Mutating a nanobody against ArsD

Target, the arsenite efflux transporter metallochaperone ArsD from Clostridia: MKKLDVYEPAMCCSTGVCGPSVDPKLVQFAQDVRWLEAQGATVNRYNLAQSLQAFADSSLIRAALEKEGNKALPAFVMNDAILLKGRYPSRDELAQWFGIGM

Starting nanobody, numbered sequentially: DVQLVESGGGSVQAGGSLRLSCAASGRTDGMLVTAWFRQAPGKEREFVVAIDLSDGITSYADSVKGRFTISVDNAKDTVYLQMNSLKPEDTAVYYCAALVLRRRGSPRAAYWGLGTQVTVSS

The two are predicted to dock like this:
């Protein structure tokens, strides 16, 4: 089973709903993560504020941040490679990464 | 290398306030995030609050929102945690942590202080 590690910028929540604020891209991505998990996928989400040790432990993400700053985030990692930086993927892109027919 | 030293811990009655300080020294260039974590006896270390120093975005654990405030004094390389309306469940050792990114990779990117005790009695 494939695993996706997601490294996200500092934010107050991962659901896209932070107090009165709603971020539609984060709401959609949270739904897409649930869709992936329903199919047996593992998705680990780390944000820069709450999960600083996860960032510190990834030489791949540290190198991306050193080179591009926060523009490297969000970063999507599978099999020790960054598949996408700087934006959230569509569900079609996620399906392709996991080999899921759509 | 970065050294982080916490101060300001102590004992206080429920409803009271404390202000913690985290002073950073050494090679502080490249500090990106400063955070507070806490660990109560018999429990795992838990996230309290962090600030991304590059843009000022903060993140608070739900259990402390509205009661705790993080702030930064860039001139002194010091981060503060103002803790108001303290409850007995806030009793813990509070740790300061930092994520530091430098060109040509430091072998260590995360740094932790030794902690300061906060005790809230009812």
């Amino acid at each position: 089973m494939k695993k996706l590690d997601v490294y996200e910028p500092a934010m107050c929540c991962s659901t896209g709903v932070c107090g009165p604020s709603v971020d539609p891209k984060l709401v959609q991505f949270a739904q897409d993560v649930r869709w992936l998990e329903a199919q047996g996928a593992t998705v680990n989400r780390y944000n820069l504020a709450q999960s600083l040790q996860a960032f510190a432990d990834s030489s791949l993400i540290r190198a991306a941040l050193e080179k591009e700053g926060n523009k490297a985030l969000p970063a999507f990692v599978m099999n020790d490679a960054i598949l996408l930086k700087g934006r959230y993927p569509s569900r079609d892109e996620l399906a392709q990464w996991f080999g899921i027919g759509m | 290398d970065v050294q982080l030293v916490e101060s300001g811990g102590g004992s206080v009655q429920a409803g009271g306030s404390l202000r913690l300080s985290c002073a950073a020294s050494g090679r502080t260039d490249g500090m990106l995030v400063t955070a507070w974590f806490r660990q109560a006896p018999g429990k795992e270390r838990e996230f309290v609050v962090a600030i991304d120093l590059s843009d000022g975005i903060t993140s608070y654990a739900d259990s402390v929102k509205g009661r705790f405030t993080i702030s930064v004094d860039n001139a002194k390389d010091t981060v503060y945690l103002q803790m108001n309306s303290l409850k007995p469940e806030d009793t813990a050792v509070y740790y300061c942590a930092a994520l530091v990114l430098r060109r040509r990779g430091s072998p260590r990117a995360a740094y932790w202080g030794l902690g300061t005790q906060v005790t809230v009695s009812s």

All structures and outcomes here are model predictions, untested by experiment.

1. The binder's D52 (CDR2) hydrogen-bonds to target N70, and its L99 (CDR3) rests against target A56. How does D52N/L99G compare with the starting design in predicted affinity? Result: It falls far short. No reliable pose emerges. Glycine may cost packing and loosen CDR3, but the two mutations cannot be separated.

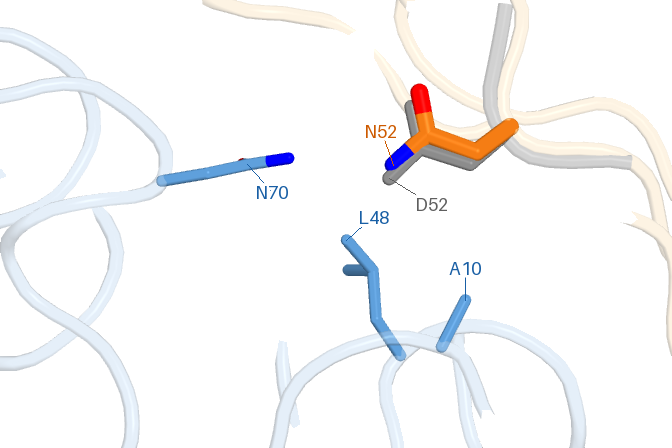
D52N laid onto the earlier pose near target A10, L48 and N70, with the old side chain gray, the new orange and target residues blue. These views use one predicted model apiece and draw its polar contacts as dashes; a bond that most other predictions lack is treated as absent in the text.

2. In CDR3, A98 grazes target L52, and L101 packs against target R62 and L65. Claim: A98L/L101K binds better than the current lead. Agree or disagree? Result: Disagree; predicted binding is far worse. The model cannot place this candidate confidently. Lysine may be repelled by R62, or the added leucine may crowd the loop.

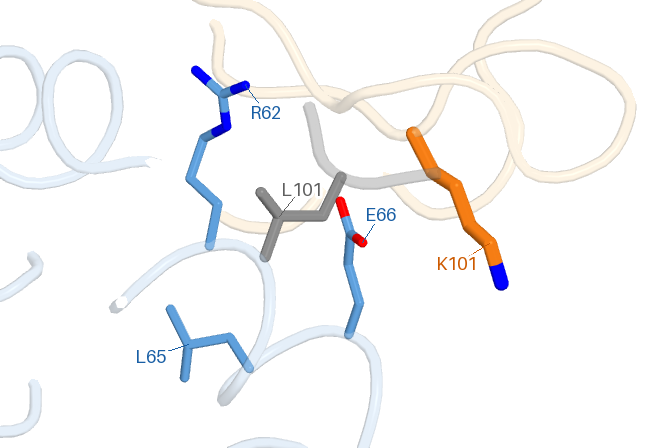
L101K laid onto the earlier pose, beside target R62, L65 and E66.

3. In CDR2, S54 hydrogen-bonds to target N70, and S59 to target Q50 and the M11 backbone. Could S54G/S59N boost affinity? Result: No, predicted binding drops. N59 keeps the backbone bond and packs against M11 and A49, but the bonds from these positions to Q50 and N70 vanish, a plausible cause.

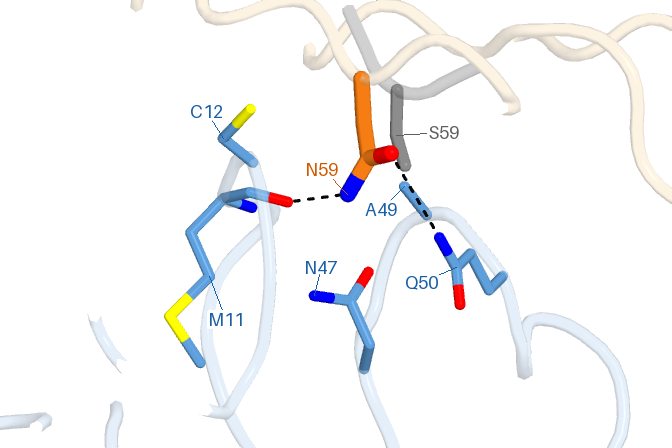
S59N with target M11, C12, N47, A49 and Q50.

4. L32 (CDR1) contacts target L48, and A109 (CDR3) lies against target A56 and R62. What would you anticipate from L32F/A109P? Result: A steep predicted decline. With no dependable pose, contacts offer no explanation, though proline might distort CDR3.

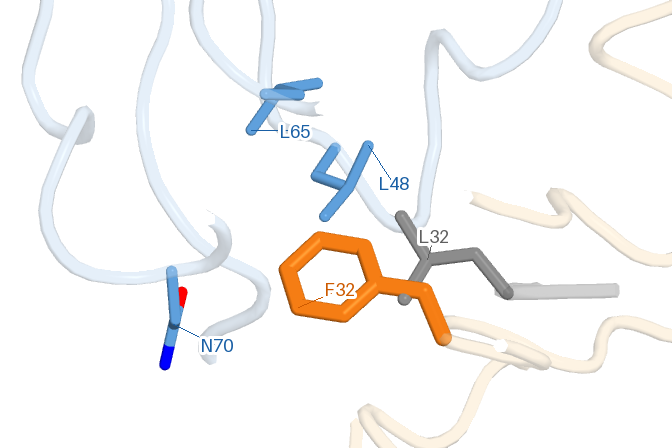
L32F with target L48, L65 and N70.

5. L101 sits against target R62 and L65, while A110 (CDR3) brushes target L52, Q53 and A56. How does L101Y/A110D compare with the current lead? Result: It is predicted to fall far short. Its placement is uncertain. Tyrosine may be too bulky, or aspartate ill suited to a largely nonpolar patch.

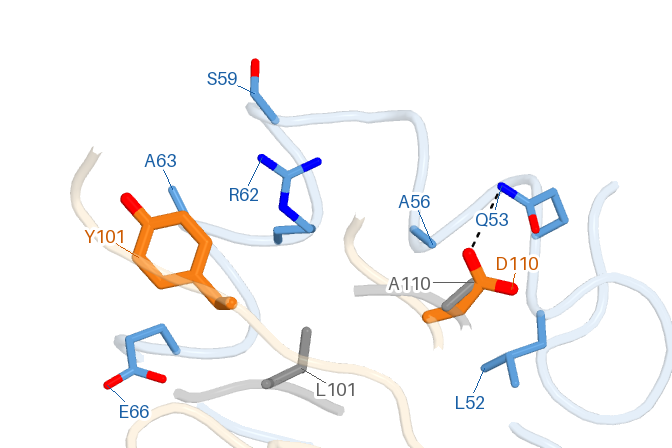
L101Y/A110D amid target residues including L52, Q53, A56 and R62.

6. L32 touches target L48, and R102 (CDR3) skims target E66. Claim: L32Y/R102H is the better binder. Agree or disagree? Result: Agree; it is predicted to bind better and becomes the current lead. Y32 packs against L48 and L65 and hydrogen-bonds to both the side chain and backbone of N70. Binder D55 also bonds to N70, and V33 reaches target L52, although S59 loses target Q50. H102 remains marginal, so tyrosine's pairing of ring and hydroxyl is the likelier, though unproven, cause.

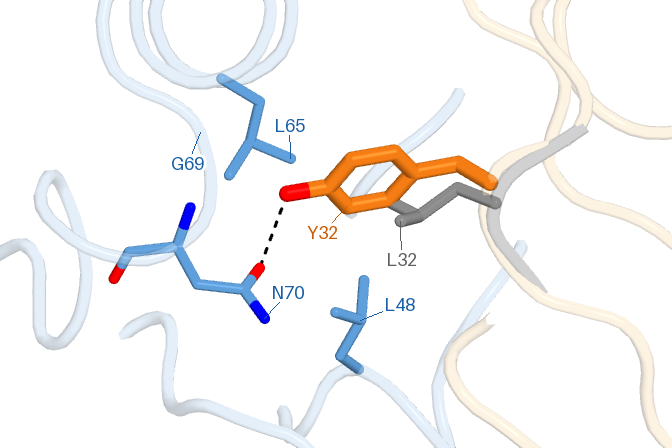
L32Y with target L48, L65, G69 and N70.

7. D52 hydrogen-bonds to target N70, and A110 only grazes target Q53 and A56. Could D52N/A110L raise affinity? Result: Yes, predicted binding rises, and both mutations are kept. N52 preserves the bond, while L110 packs against target L52, Q53 and A56, probably covering surface that alanine left open. Since D52N is tolerated here, L99G looks the likelier problem in candidate 1.

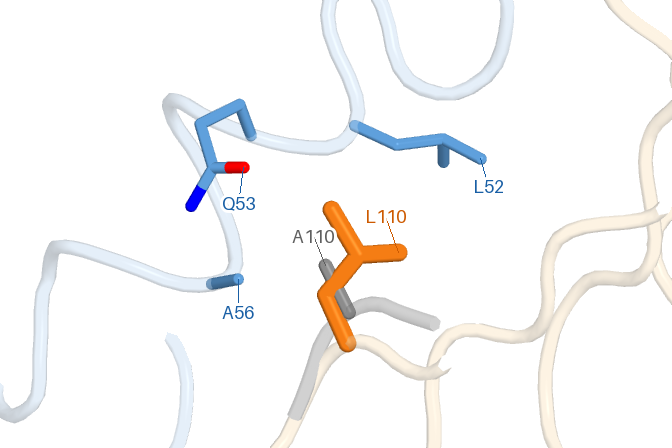
A110L with target L52, Q53 and A56.

8. S54 bonds to target N70, and L101 lies on target R62 and L65. What do you expect from S54A/L101F? Result: A predicted decline. F101 finds no new partners, and A54, lacking a hydroxyl, hardly reaches N70. The missing hydrogen bond may be responsible.

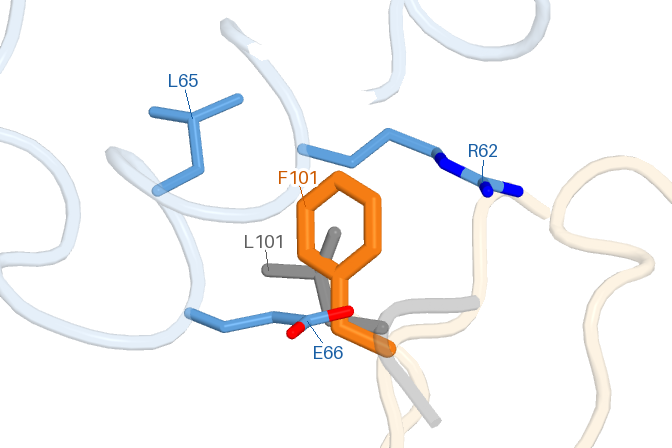
L101F with target R62, L65 and E66.

9. L99 now contacts target L52 and A56, while G105 (CDR3) has no lasting contact. How does L99F/G105P compare with the current lead? Result: It outperforms the lead in predicted affinity and replaces it. F99 spans target L48, F55, A56, R62 and L65, suggesting that the ring fills a broad, mostly hydrophobic hollow. P105 stays off the target but might help by stiffening the loop.

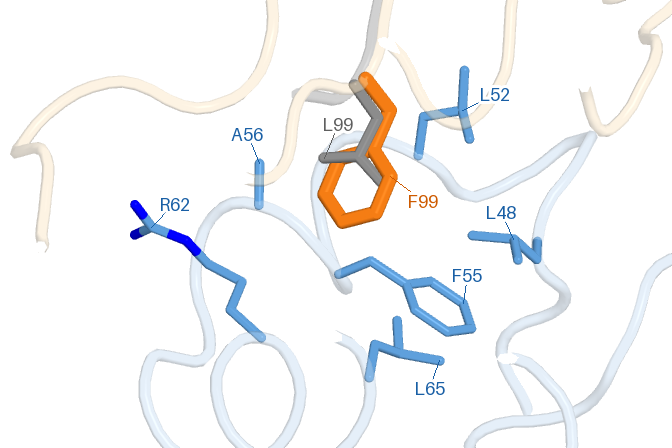
L99F with target L48, L52, F55, A56, R62 and L65.

10. S59 now just brushes target A10, M11 and A49, and L101 packs against target R62 and L65. Claim: S59H/L101S binds better. Agree or disagree? Result: Disagree; modelled binding is much worse. H59 meets A10, but S101 loses contact, the pose shifts, and Y32 leaves target L48 and N70. Serine may be too small and polar to anchor CDR3.

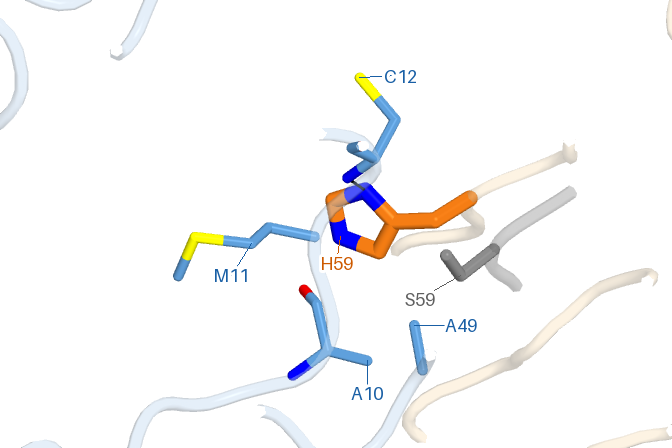
S59H with target A10, M11, C12 and A49.

11. A50 (CDR2) sits against target A49, and the backbone of S106 (CDR3) hydrogen-bonds to target R62. Could A50E/S106D strengthen binding? Result: No, predicted binding falls sharply. E50 still meets A49, probably placing a charge in nonpolar surroundings. D106 forms no salt bridge with R62 and loses the hydrogen bond, while Y32 loses its bond to the target's N70 backbone.

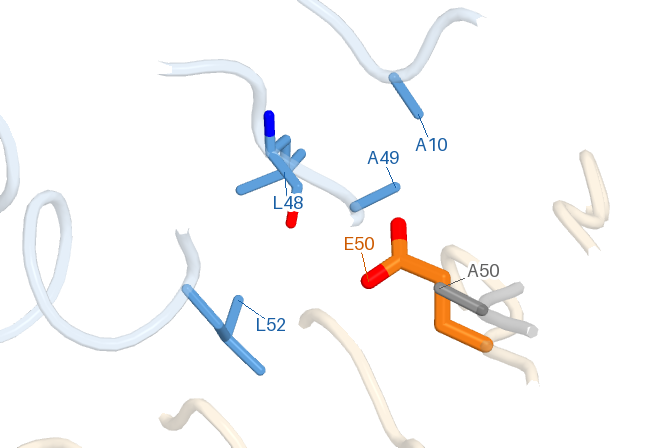
A50E with target A10, L48, A49 and L52.

12. D55 (CDR2) hydrogen-bonds to target N70, and L101 contacts target R62 and L65. What would you anticipate from D55T/L101F? Result: A large predicted decline. T55 scarcely touches N70. F101 adds target E66, but F99 loses R62. Both the lost bond and crowding between the rings could contribute.

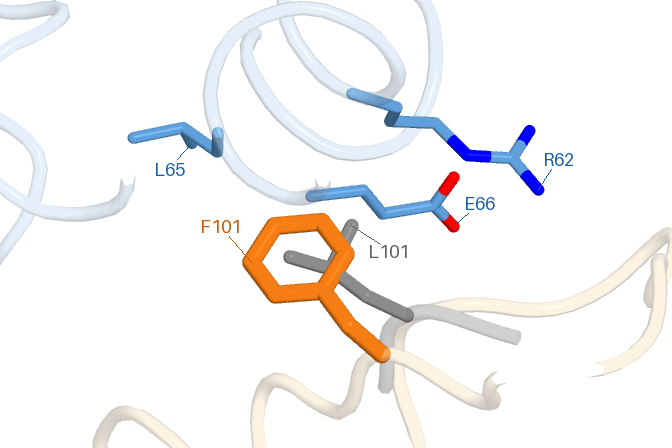
L101F beside target R62, L65 and E66.

13. Y32 packs against target L48, and both it and S54 hydrogen-bond to target N70. How does Y32N/S54L compare with the current lead? Result: It falls short in predicted affinity. N32 only skims L48 and L54 makes no stable contact, so lost packing and hydrogen bonds probably explain the drop.

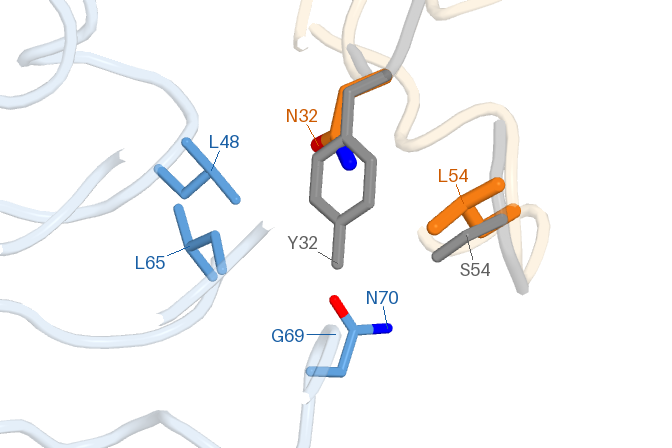
Y32N/S54L with target L48, L65, G69 and N70.

14. V33 (CDR1) nestles against target L48 and L52, and A50 against target A49. Claim: V33Y/A50F binds better. Agree or disagree? Result: Disagree; it is predicted to bind far worse. Y33 bonds to target N70 and F50 adds target A10 and L48, yet Y32 loses its L48 packing, and both Y32 and S54 lose bonds to N70. The rings seem to displace their neighbors.

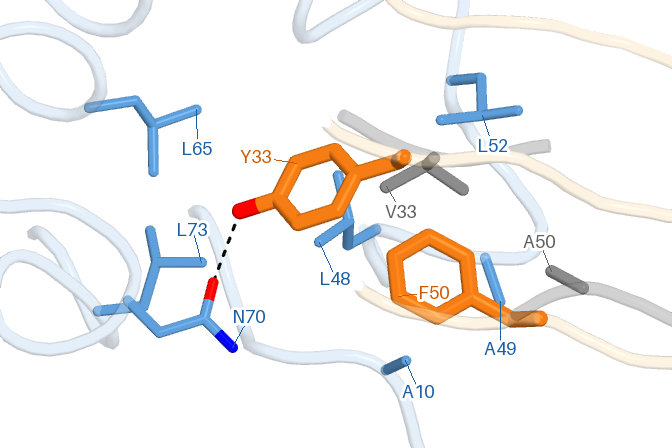
V33Y/A50F amid target residues including A10, L48, A49, L52 and N70.

15. V33 contacts target L48 and L52, and R103 (CDR3) grazes target E66. Could V33A/R103G boost affinity? Result: No, predicted binding drops steeply. No credible pose is found. Alanine may leave a gap beside the leucines, and glycine may make CDR3 too flexible.

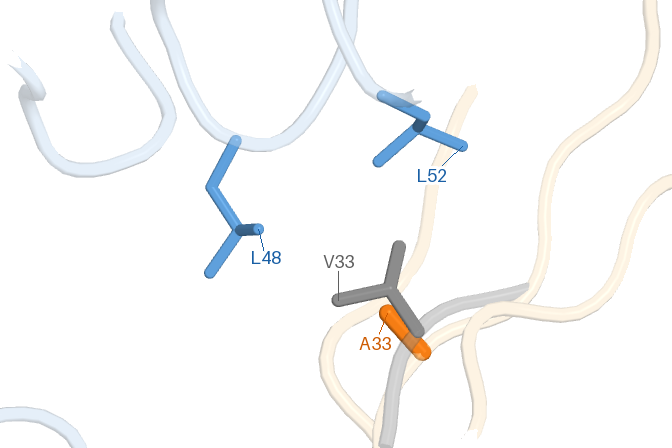
V33A laid onto the earlier pose, near target L48 and L52.

16. V33 meets target L48 and L52, while F99 spans target L48, F55, A56, R62 and L65. What do you expect from V33W/F99M? Result: A large predicted decline. W33 keeps both leucines, but M99 reaches only L52 and F55. Y32 loses L48 and its bond to the target's N70 backbone, again suggesting crowding from position 33.

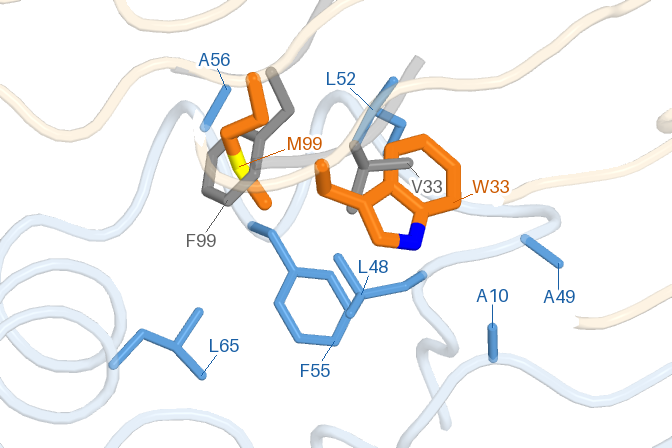
V33W/F99M amid target residues including L48, L52, F55 and A56.

17. Y32 contacts target L48 and bonds to target N70, while F99 fills the hollow around target F55. How does Y32F/F99L compare with the current lead? Result: It matches the lead closely in predicted affinity and is not adopted. F32 packs against L48 and target L65 without hydrogen bonds, and L99 touches only target L52 and A56. The contacts do not explain why these losses cost so little.

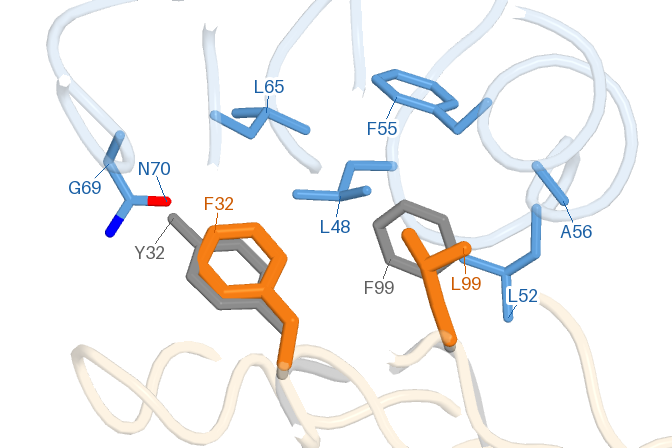
Y32F/F99L amid target residues including L48, L52, A56, L65 and N70.

18. F99 lies in the hollow around target F55, and L110 packs against target L52 and Q53. Claim: F99L/L110V binds better. Agree or disagree? Result: Disagree; predicted binding is far worse. V110 keeps both partners, but L99 touches only target A56, and binder S106 and A109 lose target R62. F99L is tolerated in candidate 17, so the shorter valine may be to blame, unless Y32F compensates there.

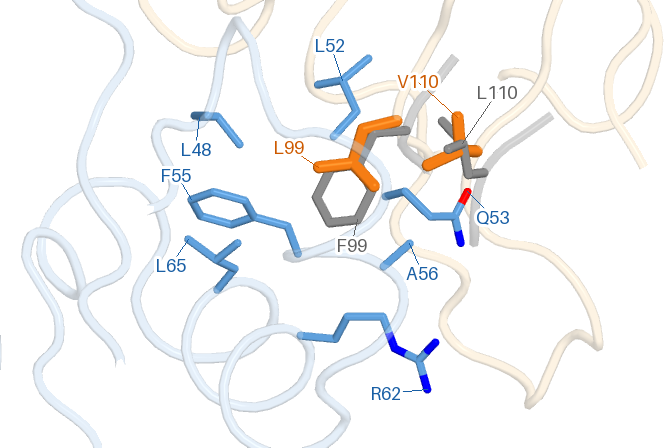
F99L/L110V amid target residues including L52, Q53, F55, A56 and R62.

The best design is candidate 9, carrying L32Y/D52N/L99F/R102H/G105P/A110L. It has a confidently modelled interface and is predicted to bind far better than the starting nanobody.

Final sequence: DVQLVESGGGSVQAGGSLRLSCAASGRTDGMYVTAWFRQAPGKEREFVVAINLSDGITSYADSVKGRFTISVDNAKDTVYLQMNSLKPEDTAVYYCAAFVLHRRPSPRALYWGLGTQVTVSS

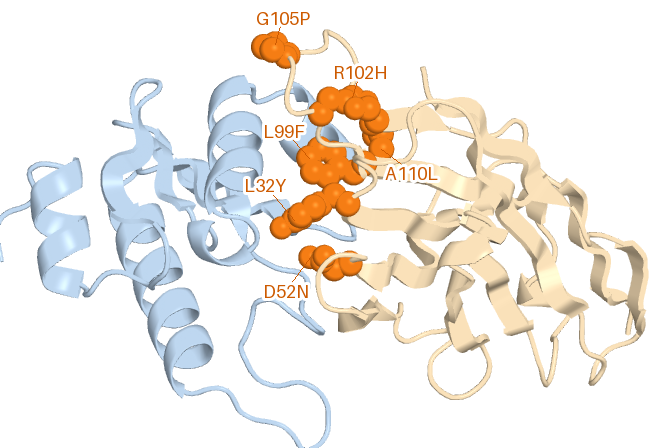
The final complex, with the target pale blue, the binder pale orange and mutated side chains as orange spheres.

The predictions favor hydrophobic cover for the target's L48, L52, F55, A56 and L65. On the binder, that means an aromatic ring at 32, valine at 33, phenylalanine at 99 and leucines at 101 and 110, although leucine at 99 serves about as well when paired with F32. They also favor polar partners for target N70, supplied by binder N52, S54, D55 and the apparently dispensable hydroxyl of Y32. Binder F47 and the small A50 cover target A49, while A109 and the S106 backbone hold target R62.

The predictions disfavor resizing V33, adding bulk or charge at binder position 50, replacing L101, shortening L110 and removing the hydrogen bonds of S54 or D55. Because every candidate pairs two mutations, each of these preferences remains an inference.